# Tuning a helical minibinder against a putative pre-16S rRNA nuclease

The starting design was a 75-residue minibinder that laid two helices against a putative pre-16S rRNA nuclease from the Patescibacteria group. All structures and binding effects described here were computed, and none was measured.

Target sequence, possibly one domain of the protein: MNILGIDYGTKNIGLAINNDTEIAFPFRSISAGENAVEEIKDVCDEEMIDEIVLGMPTKMNRSQGTLAEEIKEFAEKLKEEINLPLEFEDELLSSEMTKKMMEDYSGKYDKDAVEAAVILQTFLDKNV

Starting binder: SEIARLEREVAELKAQKLQYQQEYQAVKRAEKANAGGSPELQARYRRQKAEIEDALQDVQVEKQAARERIRALRQ

Folding the sequences together gives this model.
Amino acid sequence: MNILGIDYGTKNIGLAINNDTEIAFPFRSISAGENAVEEIKDVCDEEMIDEIVLGMPTKMNRSQGTLAEEIKEFAEKLKEEINLPLEFEDELLSSEMTKKMMEDYSGKYDKDAVEAAVILQTFLDKNV
Amino acid sequence: SEIARLEREVAELKAQKLQYQQEYQAVKRAEKANAGGSPELQARYRRQKAEIEDALQDVQVEKQAARERIRALRQ
Repeated sequence: MNILGIDYGTKNIGLAINNDTEIAFPFRSISAGENAVEEIKDVCDEEMIDEIVLGMPTKMNRSQGTLAEEIKEFAEKLKEEINLPLEFEDELLSSEMTKKMMEDYSGKYDKDAVEAAVILQTFLDKNV
Repeated sequence: SEIARLEREVAELKAQKLQYQQEYQAVKRAEKANAGGSPELQARYRRQKAEIEDALQDVQVEKQAARERIRALRQ
């Protein structure tokens, strides 16, 4: 099963894939904006993605709650344009995993893509 | 043309990716079938999976680079 992990941000969006394995790989970063959903649709088609995992921050304060609402709106746009299952994953589950993946991929990949790989790896560890 | 060459490269990399994915699933099935095996056997399965994971990552990086080059040439 090919799964796309997404780390949403207001300026940049990170993407990661698992290539039908138990391991998340950073894929790339794209600009947030009016073309983002179309770019993600193209990635899903090109990489034969079966499911989307979208990061959701833990609601800890007002600013994070505002981002959570923006992410929910982005998810609705994805569902409208891309006919694939979509799951949310909590971004703050493991700082140790984040540190390890940043070390493993340091200097090789865009930081936003590595953060998306952390989100996807967290999902894979629970469900694979 | 350069675009045609790169498109052939992408197709070859997609085929390699599929082959590695199939090999990965075969190792997973063998690992599951031998769950009671020795520590040495389990370590061998882990090494096999890690090698295929590395190969898949390399193939994916090459494929993305080729597709990026095609997009640049089409501007």

The binder's first helix followed a target loop running from Asn19 to Glu22, touching it through Lys17, Gln21, Tyr24, Gln25 and Lys28. On the second helix, Glu53, Gln57, Gln60 and Gln64 covered a hydrophobic patch formed by the target's Ile17, Ile23, Phe25 and Phe27. Farther along, binder Lys63 and Arg67 formed salt bridges with Glu47 and Glu46, respectively, on an acidic target helix.

A script made each candidate by substituting binder residues in the parent, the best design up to that point.

## Around the target loop

The first candidate carried E53S+L56M. Glu53 had rested against target Ile23, while Leu56 had only grazed target Asn19 and Thr21. Here the pair lowered predicted binding. Met56 settled against Asn19 and binder Tyr24 gained a hydrogen bond to target Glu22, but Ser53 hardly reached the patch, and binder Gln64 lost its hydrogen bond to the target's Phe27 backbone. Those losses may have outweighed the gains.

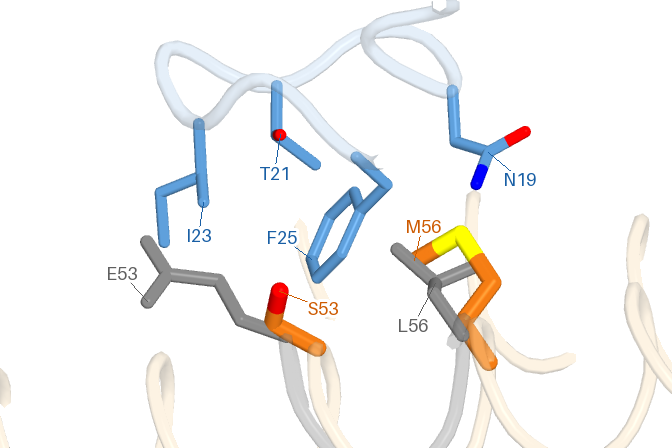
E53S+L56M, with old side chains in gray, new ones in orange, and target Asn19, Thr21, Ile23 and Phe25 in blue. Throughout, dashed lines are the polar contacts of just the one model drawn; the text counts only contacts that most of the models share.

K28A+E53L+L56K changed the same two positions along with Lys28, which had formed a salt bridge with target Glu22. There was reason to expect that the trio made binding much weaker. The binder could not be placed reliably, so its new contacts were unknown. Losing the charge opposite Glu22 was one plausible cause.

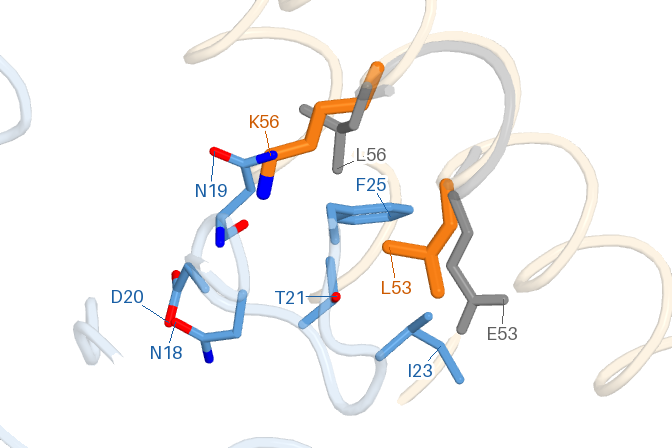
E53L+L56K laid onto the parent's pose, near target Asn19, Thr21, Ile23 and Phe25.

K14A+K28R+D54V altered that same partner of Glu22, plus Lys14 and Asp54, neither of which had touched the target consistently. In silico, this variant's affinity improved over the parent's, and it became the new parent. Arg28 kept the salt bridge and packing, binder Tyr24 gained a hydrogen bond to Glu22, and Ala14 and Val54 made no lasting contact. Arginine's broad guanidinium group may have suited the carboxylate better, although no substitution could be credited alone.

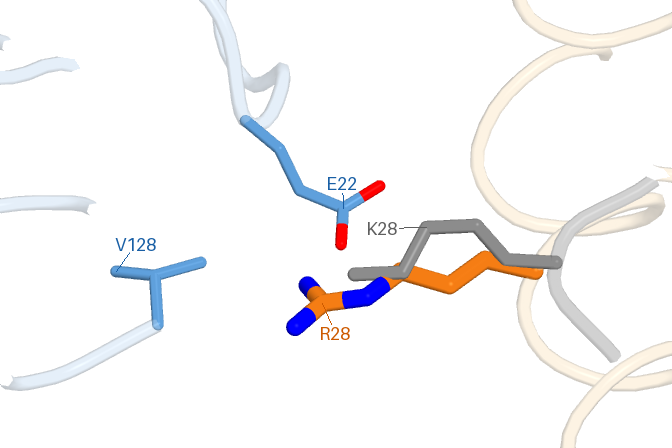
K28R with target Glu22 and Val128.

Next came E53R+L56A. Glu53 had leaned on target Ile23, close to the like-charged Glu22, and Leu56 had brushed the loop. The change was predicted to hurt binding badly, and no dependable binding mode emerged. A positive charge near Glu22 looked attractive on paper, but it may have repelled the binder's own Arg28 and Lys49, both already paired there.

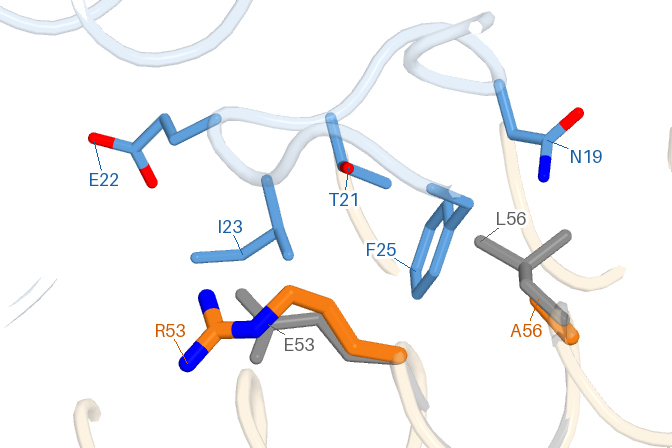
E53R+L56A overlaid on the parent's pose, with target Asn19, Thr21, Glu22 and Ile23.

## Polar contacts along both helices

K17N+Y24T+R71E reached across the interface. Lys17 had bonded to target Asn19 and Glu47, Tyr24 had lain over Thr21 and hydrogen-bonded to Glu22, and Arg71 had paired with target Glu46 near the target's own Arg28. Here the substitutions sharply lowered predicted binding. The binder's position became uncertain, perhaps because it had given up an aromatic ring and two positive charges facing an acidic surface.

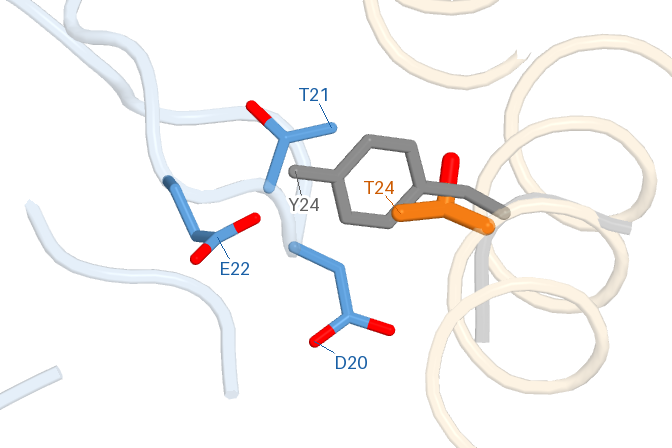
Y24T placed on the parent's pose, beside target Asp20, Thr21 and Glu22.

Y24F+Q25I+R67M removed the tyrosine's hydroxyl and replaced Gln25, which had hydrogen-bonded to the target's Asp20 backbone, and Arg67, which had lain against target Glu46. There was reason to expect far weaker binding. No trustworthy complex resulted. All three substitutions stripped polar groups from beside acidic residues, which probably left those residues poorly matched.

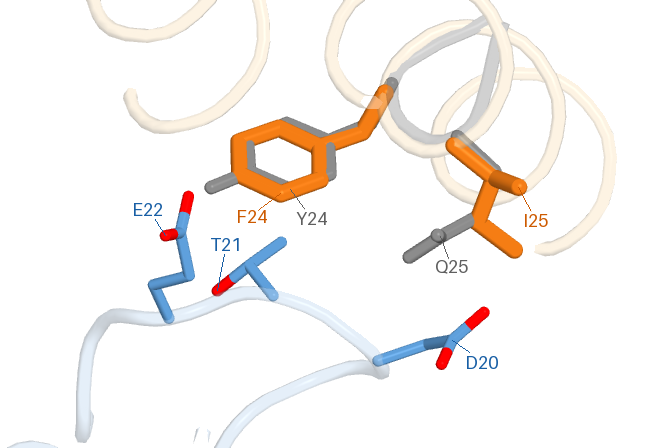
Y24F+Q25I superimposed on the parent's pose, with target Asp20, Thr21 and Glu22.

Y24R+Q64Y exchanged the loop-facing tyrosine together with Gln64, which had touched target Phe27 and hydrogen-bonded to its backbone. In silico, affinity declined steeply relative to the parent, and the binder found no clear seat. Arginine may have been a poor replacement for a ring lying on the loop, or tyrosine may have been too bulky at position 64.

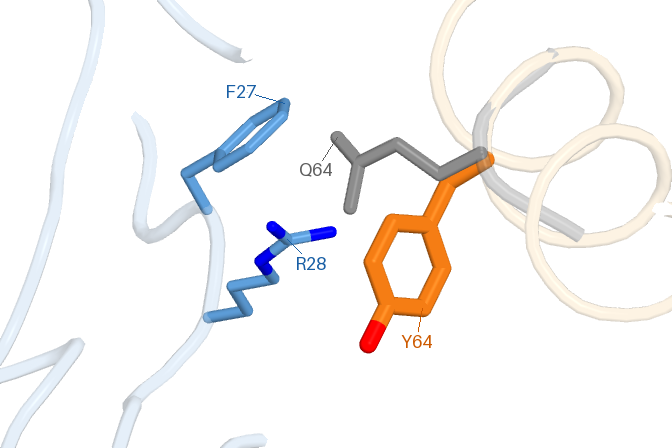
Q64Y set into the parent's pose, near target Phe27 and Arg28.

R28K+Q60Y+Q64M restored lysine opposite target Glu22 and replaced two glutamines: Gln60 had contacted target Ile17 and hydrogen-bonded to Glu47, while Gln64 had engaged Phe27. The change hurt modelled binding severely. Without a reliable structure the cause stayed open, though a large ring at position 60 might have crowded the patch.

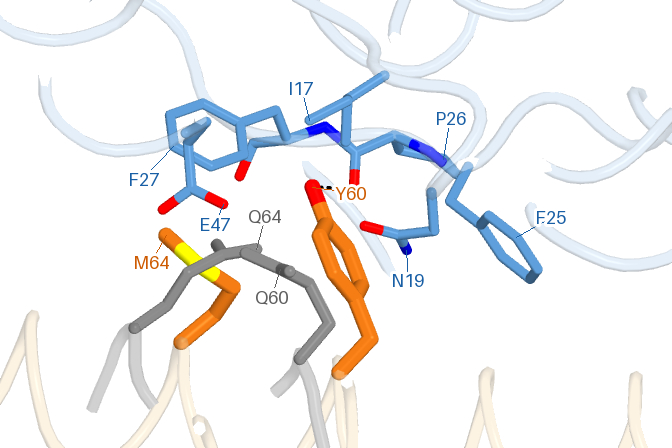
Q60Y+Q64M with target Ile17, Phe25, Phe27 and Glu47.

Q25E+R67Y changed the binder residues that had met target Asp20 and Glu46. Here the pair greatly lowered computed binding and left the arrangement of the chains unresolved. Charge offered a likely explanation, since one substitution put an acid beside Asp20 and the other withdrew a base from Glu46.

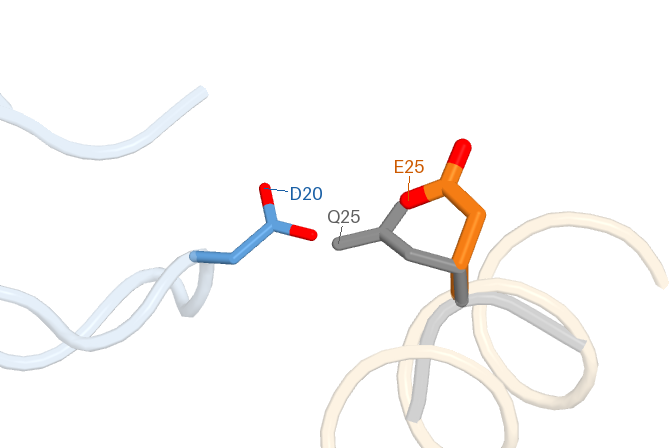
Q25E laid onto the parent's pose, next to target Asp20.

Q21F+L56Q+Q57F followed. Gln21 had hydrogen-bonded to target Asn2 and the Asn19 backbone, Leu56 had skimmed the loop, and Gln57 had rested on target Phe25 while hydrogen-bonding to Tyr109. There was reason to expect that this set weakened binding greatly. No convincing placement was found. Phenylalanine could not supply either glutamine's hydrogen bonds, which may have helped align the helices.

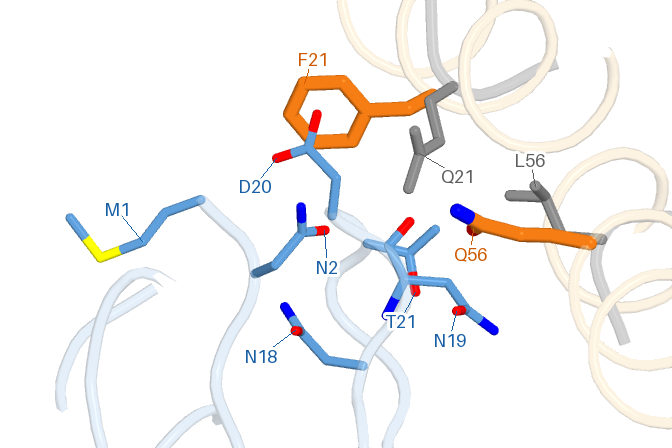
Q21F+L56Q overlaid on the parent's pose, with target Asn2, Asn19, Asp20 and Thr21.

## The hydrophobic patch and its charged surroundings

In L18P+R28K+Q60V, Leu18 had lacked a regular target partner, binder Arg28 had paired with target Glu22, and Gln60 had spanned target Ile17 and Glu47. In silico, affinity fell far below the parent's. Lys28 kept the salt bridge, Val60 nestled against target Ile17, Phe25 and Phe27, and binder Leu56 met Asn19. However, Gln25 lost its packing against Asp20, and Gln64 its backbone hydrogen bond. These mixed shifts hardly explained so large a drop. Proline, which disrupts a helix's backbone hydrogen bonding, was the likeliest cause.

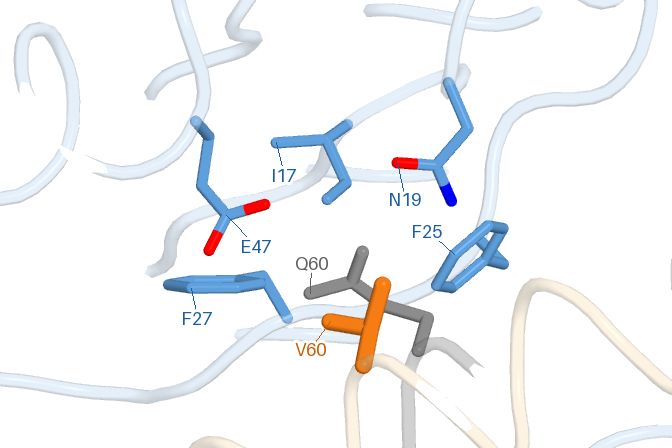
Q60V among target Ile17, Asn19, Phe25, Phe27 and Glu47.

K17E+Q21E+R71Q replaced Lys17 and Arg71, the salt-bridge partners of target Glu47 and Glu46, and Gln21, which had lain against target Asn19 and Asp20. The change was predicted to hurt binding heavily, and the complex was poorly defined. A markedly more negative binder face was probably repelled by the acidic site.

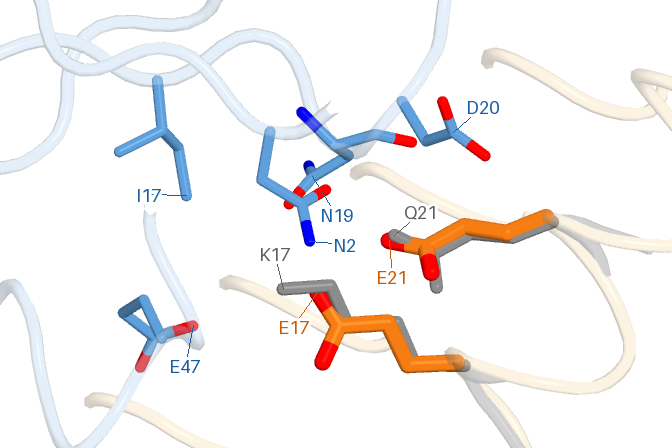
K17E+Q21E placed on the parent's pose, near target Asn2, Asn19, Asp20 and Glu47.

E53Q+K63R altered Glu53, which had sat by target Glu22 and Ile23, and Lys63, which had paired with target Glu47. Here the two substitutions lowered predicted binding a great deal, leaving no credible docked structure. Both were chemically conservative, and the parent's contacts did not explain the result.

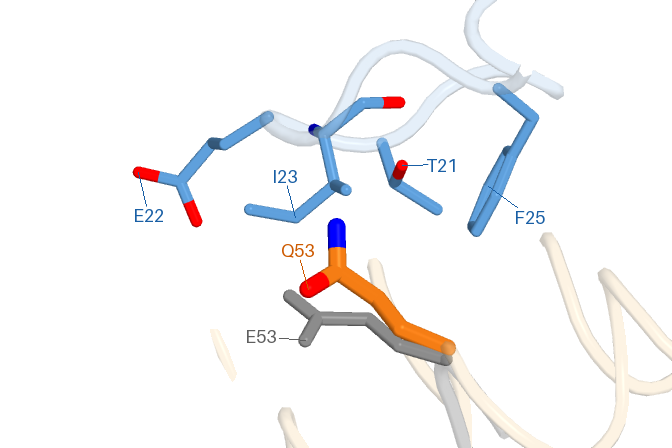
E53Q superimposed on the parent's pose, with target Thr21, Glu22, Ile23 and Phe25.

R28H+R71Y put rings in place of the binder arginines that had bridged to target Glu22 and Glu46. There was reason to expect much weaker binding, and the binder's orientation could not be established. Histidine and tyrosine are largely uncharged at neutral pH, so both salt bridges were probably forfeited.

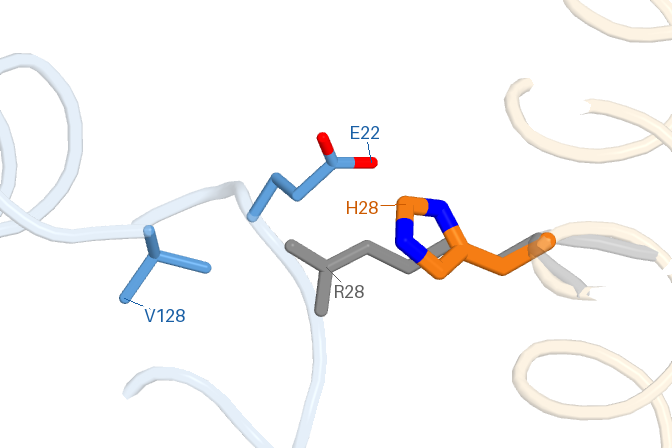
R28H set into the parent's pose, with target Glu22 and Val128.

L56E+R67Y changed Leu56, at the fringe of target Asn19 and Thr21, and Arg67, which had rested on target Glu46. In silico, affinity dropped steeply from the parent's, with no firm placement from which to read contacts. This was the third unfavorable candidate lacking Arg67, suggesting that the arginine mattered, although it was never replaced alone.

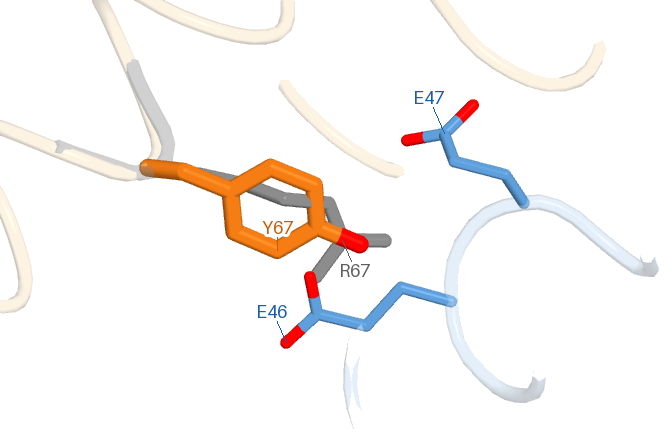
R67Y laid onto the parent's pose, beside target Glu46 and Glu47.

E53F+Q64F introduced phenylalanines where the binder had touched target Ile23 and Phe27. The change hurt predicted binding. The binder adopted a different pose, with Phe53 against target Met97, Ala117 and Gln121 and Phe64 lacking a consistent partner. The added rings may have favored another surface instead of reinforcing the original one.

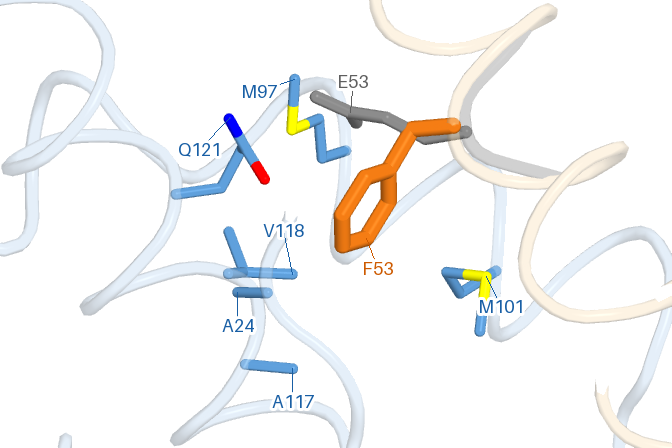
E53F with the parent laid onto the new pose, near target Met97, Ala117 and Gln121.

A14R+Q60V replaced Ala14, which had made no stable target contact, and Gln60, which had touched target Ile17 and hydrogen-bonded to Glu47. Here the pair raised predicted binding, and both substitutions were kept. Arg14 formed a salt bridge with target Glu46, and Val60 fitted against Ile17 and Phe27. Binder Leu18 and Leu56 gained packing against target Met48 and Asn19, respectively, and Lys63 added a bridge to Glu46.

Gln25 and Gln64 lost the same contacts as in the earlier Val60 candidate, which strengthened the suspicion against that candidate's proline, though R28K was not ruled out. Added positive charge and a compact hydrophobic side chain both plausibly helped here, but their shares could not be separated.

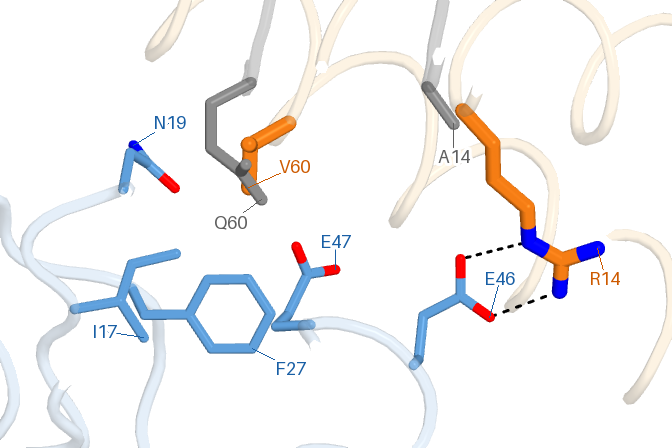
A14R+Q60V with target Ile17, Phe27, Glu46 and Glu47.

## The interface as a whole

The best design carried K14R+K28R+D54V+Q60V relative to the start, with position 14 passing through alanine. It was predicted to bind far better than the starting design, and its interface was modelled with confidence.

Final binder: SEIARLEREVAELRAQKLQYQQEYQAVRRAEKANAGGSPELQARYRRQKAEIEVALQDVVVEKQAARERIRALRQ

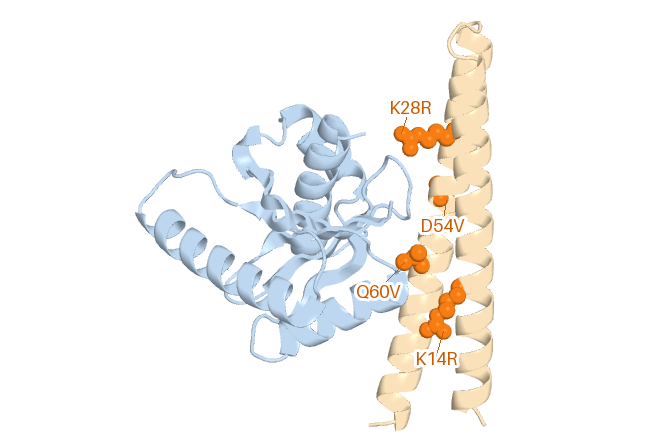
The final complex, with the target in pale blue, the binder in pale orange and side chains that differ from the start as orange spheres.

The predictions favored a binder that answered the target's acids with positive charge: Arg28 and Lys49 at target Glu22, and Arg14, Lys17, Lys63, Arg67 and Arg71 along target Asp42, Glu46 and Glu47. They also favored hydrogen-bonding side chains along the target loop, namely binder Gln21, Tyr24 and Gln25. Over the hydrophobic patch, the preferred binder arrangement was a compact Val60 flanked by Gln57 and Gln64, with Glu53 and Leu56 retained.

Because substitutions always came in groups, the warnings applied most firmly to combinations. The predictions disfavored candidates that added acids or removed bases opposite the acidic surface, replaced Tyr24 or Glu53, exchanged interface glutamines for aromatic rings, or put proline inside the first helix.